The target is a treble clef zinc finger domain-containing protein from Streptomyces nodosus, possibly a single domain of it.

Target sequence: MCGRTRSGNSRATPKPGRSLADLFPHVAAIWHPTLNGEVTPADVNPGSNKDRWWLCPRCRRAFLSTPHNRKRAALLCRSCSLS

The binder is an antibody Fv, numbered sequentially along each chain.

Starting sequence: VH: QVQLPESGPRLVKPSETLSLTCSVSGESISTRGHFWTWIRQHPGKGLEWIGNILGFIIPDYSPSLKTRLTISIDTSKNQFYLRLNSATAADTAVYYCARDVMILPSSRANGFAIDVWGQGTTVTVSS VL: DIVMTQSPLSLPVTPGEPASISCRSSQSLLDSDGITLLDWYLQKPGQSPQLLIYLVSNRASGVPDRFSGSGSGTYFTLKISRVEAEDVGVYYCMQFLKGPYTFGQGTKVEIK

Predicted structure:
């Protein structure tokens, strides 16, 4: 049962110690505080492909991306990353 | 209520490091979307944003100070810090810690304002 | 850097009279989502700055309605309809559009 969730569902509940918040706290730090409703970084897998709201630490704008993309990318939004 | 007292040495010798602590009470320093900010005010002059840190790991610095400046957090102490290396007389100022908060939290277009300020601490850089 | 320029820098007033402070930015403060990112702060004598107006025209909690803000693009105005003795201090505009975030030079309001 270890390491397997139901068919790669991006909404699957993470195992204890394996959430975005647990494994990628620096990515979790830019999780948008209000636009994701009740869903927190502790509720999502780092490999999720579901769009979520993030807060750019430079321009402070909300932007859409997935946890999967954010764990691989710079912490800035696309516009701030290109400048 | 959130309070942000600053502390640290009031006199710093030239070429030494200016070090200040902001102790946050009334909220967790790890609150998402809150930027923990340093601002300074030179004698008889206006306000200068120095930099901030989001959460516990993501600093942003004024370009004019970036090469000398470090802002950091200790979440276990609920404090954030200012370190400014190679101090000169031009760094003499009142230093404020502050909190930037989201004003329009239900909108994708997020405005911010500085809603809490520390009382300020005067740092003099002098022989 | 976005340069913020205030006028006047010194504003002696008689109590009961209106006051007006202008703030000009070196570029538009309108963001791509239609929000203008300009705030006003007041620093009373011997105190830390406090938020007065946010997003051009919104009064912060506890700010009397004699204070109003207006403007768009690159030109902004803070007005006090009737100055009171407690309104003395230095008023700063600040842009939050683009780091480094910058303040105007300040306008010192004092009783003449």
């Amino acid at each position: 049962m270890c390491g397997r969730t139901r068919s790669g569902n991006s909404r699957a509940t993470p195992k204890p110690g394996r959430s975005l918040a647990d494994l990628f706290p620096h990515v979790a730090a830019i999780w948008h505080p209000t636009l994701n409703g009740e869903v927190t970084p502790a509720d999502v897998n780092p490999g999720s492909n579901k769009d979520r709201w993030w807060l750019c630490p430079r321009c402070r704008r909300a932007f859409l991306s997935t946890p999967h993309n954010r764990k691989r990318a710079a912490l800035l939004c696309r516009s701030c990353s290109l400048s | 209520q959130v309070q942000l007292p600053e502390s640290g040495p009031r006199l710093v010798k030239p070429s030494e490091t200016l070090s200040l602590t902001c102790s946050v009470s009334g909220e967790s320093i790890s609150t998402r979307g809150h930027f923990w900010t340093w601002i300074r005010q030179h004698p008889g002059k206006g306000l200068e944003w120095i930099g901030n840190i989001l959460g516990f790991i993501i600093p942003d610095y004024s370009p004019s100070l970036k090469t000398r400046l470090t802002i950091s957090i200790d979440t276990s102490k609920n404090q954030f810090y200012l370190r400014l290396n190679s101090a000169t007389a031009a760094d003499t100022a009142v230093y404020y810690c502050a909190r930037d908060v989201m004003i329009l939290p239900s909108s994708r277009a997020n405005g911010f304002a500085i809603d809490v300020w520390g009382q300020g601490t005067t740092v003099t850089v002098s022989s | 850097d976005i340069v913020m320029t205030q006028s006047p820098l010194s504003l002696p007033v008689t109590p009961g009279e209106p006051a007006s402070i202008s703030c000009r930015s070196s570029q538009s403060l309108l963001d791509s989502d239609g929000i203008t990112l300009l705030d006003w702060y007041l620093q009373k004598p011997g105190q830390s700055p406090q938020l007065l107006i946010y997003l051009v025209s919104n009064r912060a909690s506890g700010v009397p309605d004699r204070f109003s803000g207006s403007g768009s693009g690159t030109y902004f105005t803070l007005k006090i309809s009737r100055v009171e003795a407690e309104d003395v201090g230095v008023y700063y505009c600040m842009q939050f559009l683009k780091g480094p975030y910058t303040f105007g030079q300040g306008t010192k309001v004092e009783i003449k």

The site combines helical residues such as Pro25 and Ala29, a loop from Trp31 to Leu35, and a strand-and-loop stretch including Leu55, Pro57, Arg58, Arg60 and Arg61. All structures and outcomes here are a model's predictions, not experimental measurements. Each variant is compared with the parent sequence, the best design up to that point. Binder residues are marked heavy-chain or light-chain.

## Variant 1: CDR-H1, L1 and L3

Heavy-chain Gly33→Asn with light-chain Asp33→His and Phe96→Asp lowers predicted affinity. The asparagine packs on target Pro33 and the new aspartate pairs with target Arg60, but the histidine trades a salt bridge to target Arg61 for a hydrogen bond to the Ala62 backbone. Heavy-chain Pro105 also leaves target Thr34. No one substitution can be blamed.

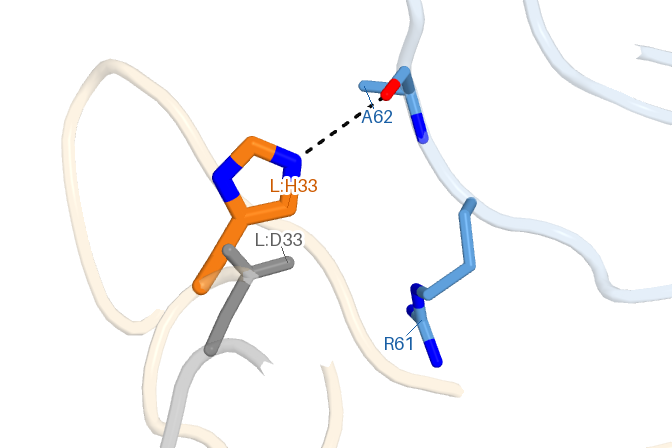
Light-chain Asp33→His near target Arg61 and Ala62, with the old side chain gray, the new one orange and target residues blue. In every panel, a dashed line is a polar contact in that particular model; only those that persist from model to model count as bonds in the text.

## Variant 2: CDR-H1 and H2

With heavy-chain Arg32→Ile, Leu54→Ile and Ile58→Arg, predicted binding is reduced. Heavy-chain Ile32 keeps target Trp31 and Pro41 and adds Pro33, while heavy-chain Ile54 shifts from target Pro57 to Ala29. The new arginine gives up packing on target Pro57 and Leu75 and lies near target Arg58, so charge repulsion may contribute.

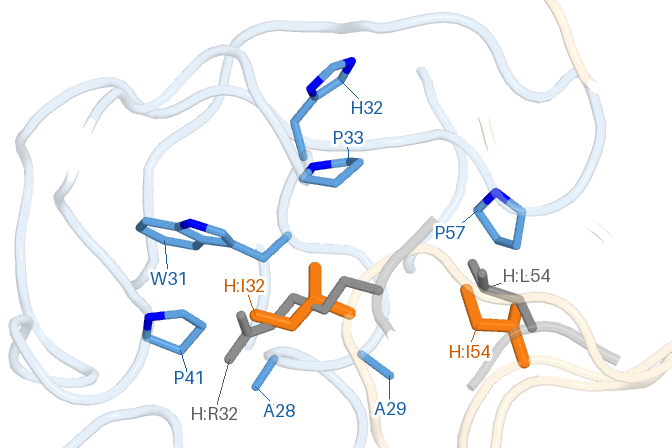
Heavy-chain Arg32→Ile and Leu54→Ile with target Ala29, Trp31, Pro33, Pro41 and Pro57.

## Variant 3: CDR-H2 and H3

Heavy-chain Phe56→Leu, Asp60→Ser and Arg108→Asn give a predicted loss. Leucine still rests on target Pro25, but serine drops the salt bridge to target Arg58, and asparagine loses the packing on target Trp53. Neither gains a firm contact in return.

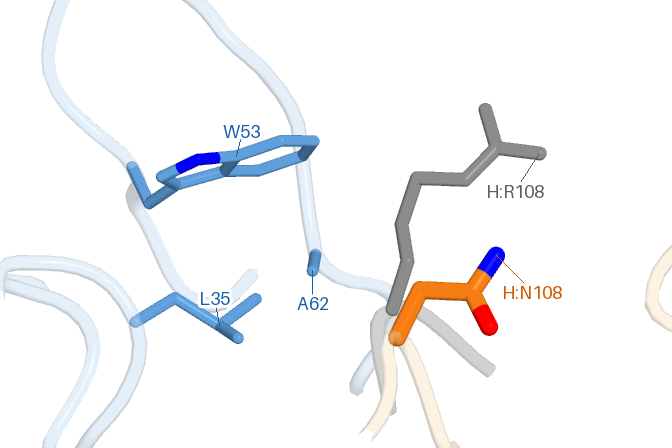
Heavy-chain Arg108→Asn near target Leu35, Trp53 and Ala62.

## Variant 4: CDR-H3 and L3

Predicted affinity is far lower with heavy-chain Asp100→Arg and Phe112→Leu plus light-chain Tyr101→Glu. The original residues all meet target Arg60, through a salt bridge, aromatic packing and a hydrogen bond. The variant cannot be placed reliably, plausibly because it dismantles this arrangement and brings in a like charge.

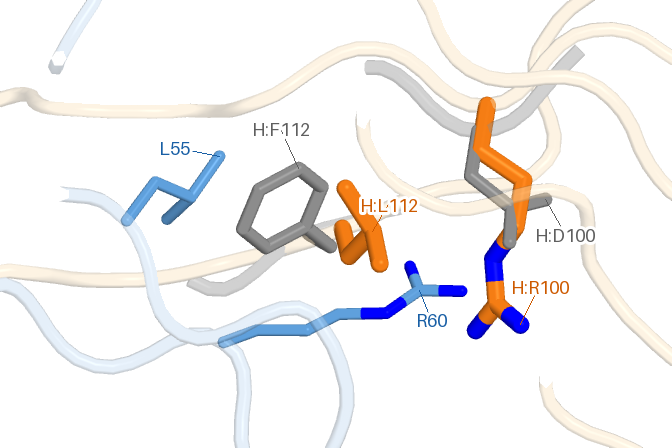
Heavy-chain Phe112→Leu and Asp100→Arg, laid onto the parent's pose beside target Leu55 and Arg60.

## Variant 5: heavy-chain position 32

Heavy-chain Arg32→Ser alone reduces predicted binding. Arginine lies against target Trp31 and Pro41, whereas serine reaches only Pro33. The small polar side chain probably covers too little of this ring-rich surface.

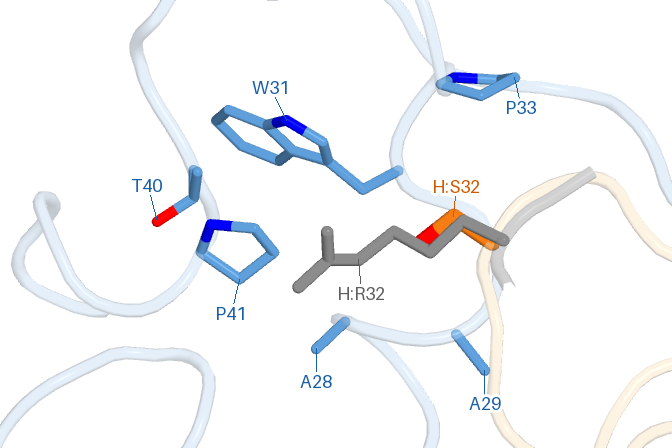
Heavy-chain Arg32→Ser among target Trp31, Pro33 and Pro41.

## Variant 6: heavy-chain position 106

Heavy-chain Ser106→Asn leaves predicted binding essentially unchanged. Serine only grazes target Thr34 and Leu35; the asparagine makes a backbone hydrogen bond to Thr34. Meanwhile heavy-chain Arg32 slips off target Trp31, which may offset the new bond.

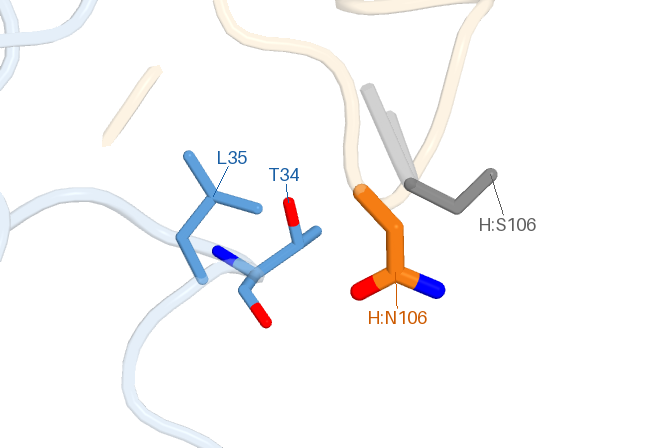
Heavy-chain Ser106→Asn beside target Thr34 and Leu35.

## Variant 7: light-chain position 96

Predicted affinity stays about level with light-chain Phe96→Asp. A glancing contact with target Arg60 becomes a salt bridge, but light-chain Asp31 loses its bridge to target Arg61, and heavy-chain Pro105 its hydrogen bond to target Thr34. Variant 1's predicted loss therefore seems to involve its other substitutions.

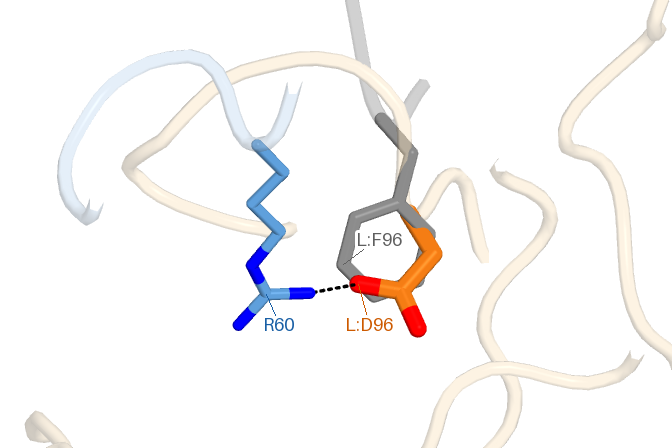
Light-chain Phe96→Asp next to target Arg60.

## Variant 8: heavy-chain position 32

Heavy-chain Arg32→Pro brings a predicted loss. Like serine, proline touches target Pro33 and gives up Trp31 and Pro41. Nonpolar character is apparently insufficient without reach, and proline may also constrain the loop.

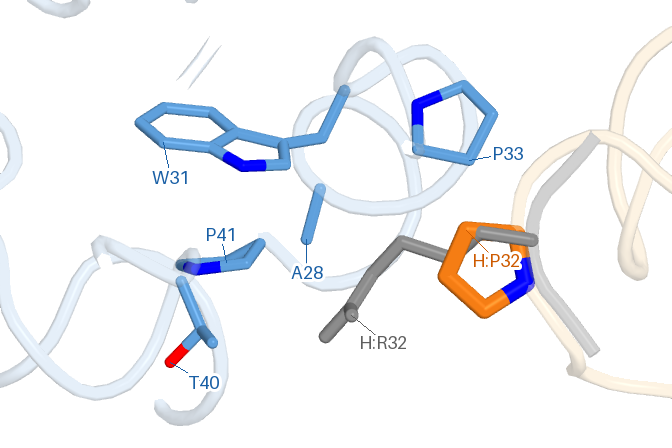
Heavy-chain Arg32→Pro among target Trp31, Pro33 and Pro41.

## Variant 9: heavy-chain position 32

Heavy-chain Arg32→Leu raises predicted affinity and becomes the parent sequence. Leucine leaves target Pro41 but keeps Trp31 and adds Ala29 and Pro33. It probably suits this patch by reaching further than serine or proline without carrying arginine's charge. Isoleucine reaches Trp31 too, but its effect in variant 2 cannot be separated out.

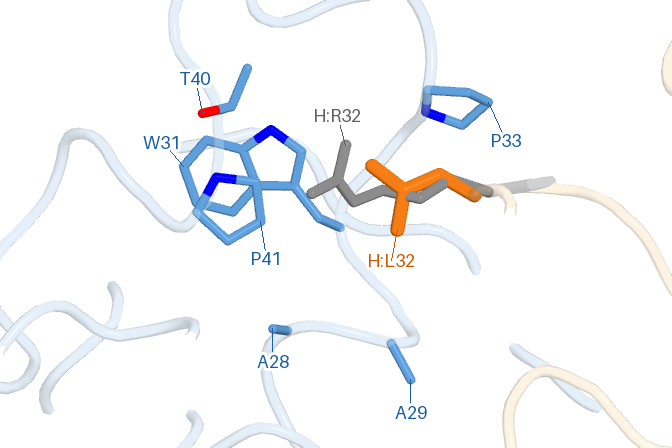
Heavy-chain Arg32→Leu with target Ala29, Trp31, Pro33 and Pro41.

## Variant 10: CDR-H2 and L1

Predicted binding is improved by heavy-chain Ile57→Thr and Ile58→Pro with light-chain Asp33→Asn, and all three are carried forward. Threonine keeps target Leu75 but releases His26 and Ala29, proline only brushes Leu75, and asparagine forfeits the salt bridge to target Arg61. These thinner contacts do not explain the result; a better-set CDR-H2 backbone is one possibility.

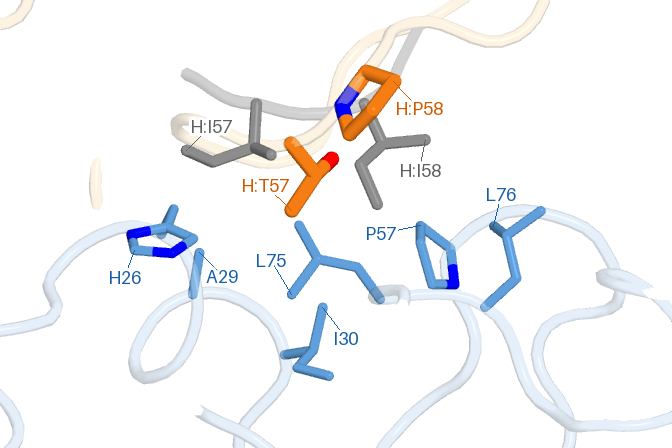
Heavy-chain Ile57→Thr and Ile58→Pro near target His26, Ala29, Pro57 and Leu75.

## Variant 11: heavy-chain position 60

With heavy-chain Asp60→Asn, predicted binding is about the same, and the parent sequence stays. A hydrogen bond to the target's Pro57 backbone replaces the salt bridge to Arg58, while heavy-chain Asn52 and Asp100 each lose a contact with target Arg60. The charge appears dispensable, at least when another polar contact takes over.

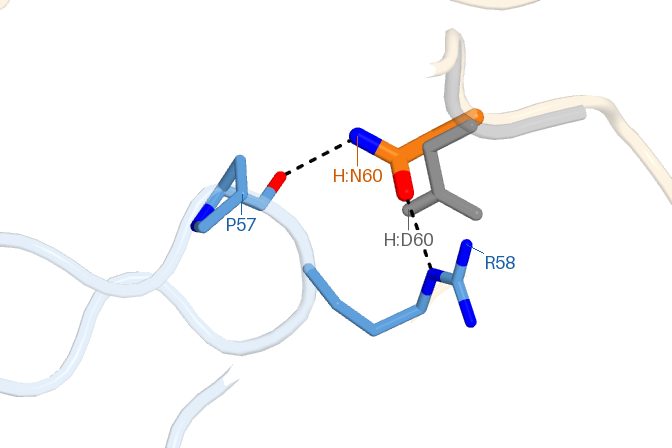
Heavy-chain Asp60→Asn beside target Pro57 and Arg58.

## Variant 12: CDR-H1 and H3

Heavy-chain Phe35→Trp, Met102→Phe and Pro105→Lys lower predicted affinity. Tryptophan retains target Leu55, Pro57 and Arg60 and adds a hydrogen bond to the Pro57 backbone; phenylalanine adds target Leu55 to His32 and Pro33. Lysine, however, loses target Thr34, and heavy-chain Asn52, Asp100 and Phe112 each shed a contact. The larger rings may displace their neighbors.

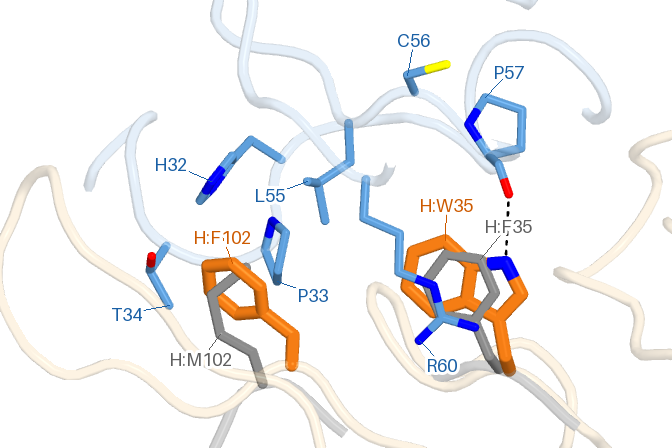
Heavy-chain Phe35→Trp and Met102→Phe with target His32, Pro33, Leu55, Pro57 and Arg60.

## Variant 13: CDR-H2

A large predicted loss follows heavy-chain Asn52→Thr, Leu54→Val and Thr57→Leu. Threonine drops the hydrogen bond to target Arg60, and the shorter valine no longer packs on target Ile30 and Pro57. The new leucine adds target Pro57 to Leu75, but heavy-chain Phe56 loses target His26. Looser packing across the loop is a plausible cause.

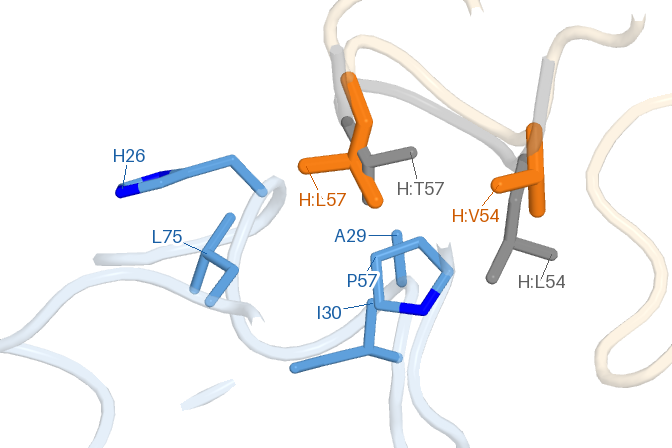
Heavy-chain Thr57→Leu and Leu54→Val near target Ile30, Pro57 and Leu75.

## Variant 14: CDR-H3 and L3

Heavy-chain Ile103→Val and Arg108→Gly with light-chain Phe96→Gln yield a predicted gain and form the new parent sequence. Neither isoleucine nor valine engages the target. The arginine has no stable contact in the preceding parent, whereas glycine hydrogen-bonds backbone to backbone with target Ala62, and glutamine replaces packing on target Arg60 with a hydrogen bond.

Heavy-chain Ser107 also gains target Trp53 and heavy-chain Asn110 bonds to target His32, though heavy-chain Asn52, Asp100 and Phe112 each lose a contact. Glycine may let the loop settle closer, but the credit belongs to the set.

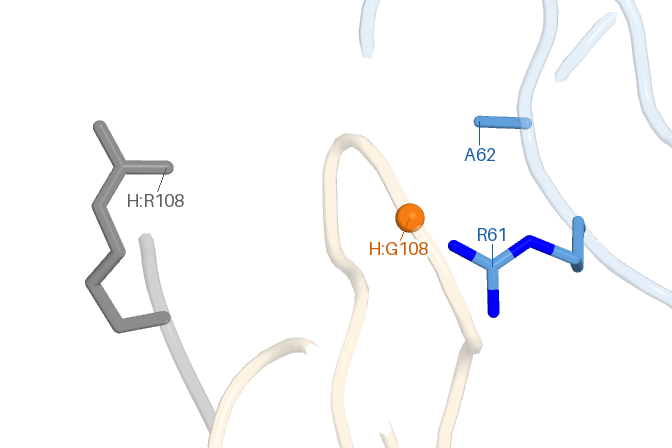
Heavy-chain Arg108→Gly near target Arg61 and Ala62, with the old binder laid onto the new pose.

## Variant 15: CDR-H1, H2 and L3

Heavy-chain Phe35→Gly and Gly55→Trp with light-chain Tyr101→Trp sharply reduce predicted binding. No dependable pose emerges. The substitutions remove the ring packed on target Leu55, Pro57 and Arg60, add bulk near target Ala29, and take away tyrosine's hydrogen-bonding hydroxyl at target Arg60. Any of these could contribute.

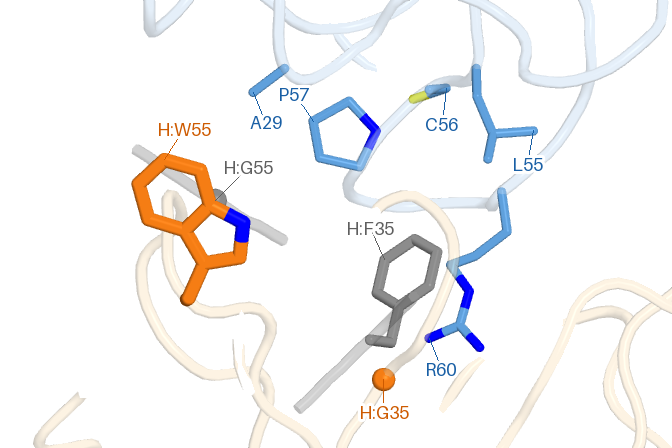
Heavy-chain Phe35→Gly and Gly55→Trp with target Ala29, Leu55, Pro57 and Arg60.

## Variant 16: CDR-H2 and H3

Predicted affinity is much lower with heavy-chain Thr57→Arg, Asp60→Asn and Asp100→Gly. The pose is again uncertain. Arginine replaces a residue packed on target Pro57 and Leu75, and the acidic partners of target Arg58 and Arg60 both disappear. Since the asparagine alone is tolerated in an earlier parent, the other two substitutions are likelier causes.

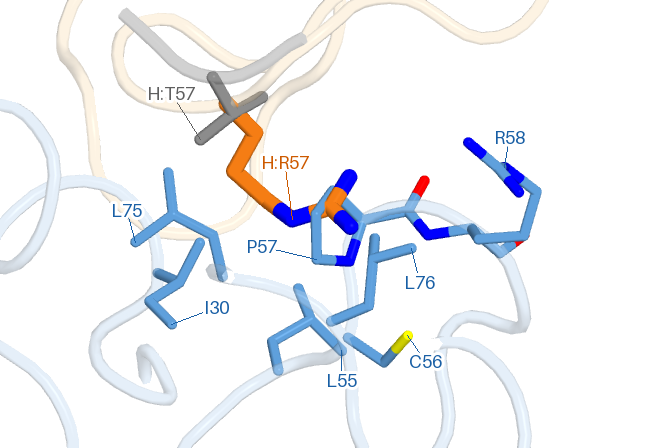
Heavy-chain Thr57→Arg, laid onto the parent's pose near target Pro57, Arg58 and Leu75.

## What the predictions favor

Variant 14 is the best design, with a confidently modelled interface and far higher predicted affinity than the start. It carries heavy-chain Arg32→Leu, Ile57→Thr, Ile58→Pro, Ile103→Val and Arg108→Gly, plus light-chain Asp33→Asn and Phe96→Gln.

Final sequence: VH: QVQLPESGPRLVKPSETLSLTCSVSGESISTLGHFWTWIRQHPGKGLEWIGNILGFTPPDYSPSLKTRLTISIDTSKNQFYLRLNSATAADTAVYYCARDVMVLPSSGANGFAIDVWGQGTTVTVSS VL: DIVMTQSPLSLPVTPGEPASISCRSSQSLLDSNGITLLDWYLQKPGQSPQLLIYLVSNRASGVPDRFSGSGSGTYFTLKISRVEAEDVGVYYCMQQLKGPYTFGQGTKVEIK

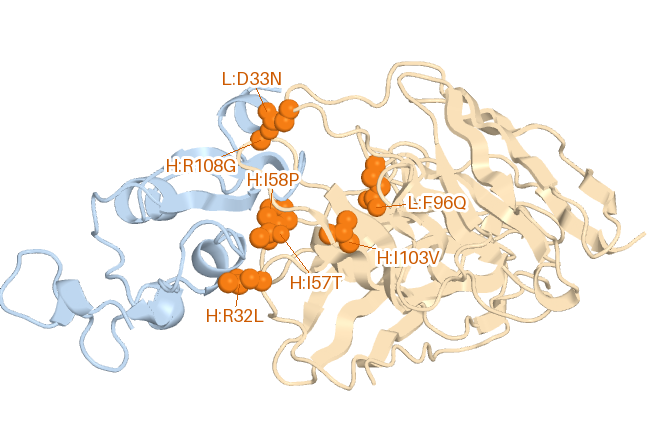
The final complex, target pale blue and binder pale orange, with side chains that differ from the start as orange spheres.

The predictions favor surrounding target Arg60 with an acid at heavy-chain 100, aromatic rings at heavy-chain 35 and 112, and hydrogen-bonding partners such as light-chain Gln96 and Tyr101. Another acid at light-chain 96 brings no predicted gain, and individual salt bridges to target Arg58 and Arg61 appear expendable.

On the nonpolar surface, the clearest preference is leucine at heavy-chain 32, against target Ala29, Trp31 and Pro33. The best design also keeps heavy-chain Leu54, Phe56, Met102 and Pro105 for packing, with compact heavy-chain Thr57 by target Leu75 and heavy-chain Gly108 against the target's Ala62 backbone.

Avoid serine or proline at heavy-chain 32. On the weaker evidence of combined substitutions, also avoid new positive charges near the target's arginines, shrinking heavy-chain Phe35 or Leu54, and replacing heavy-chain Asp100 or light-chain Tyr101.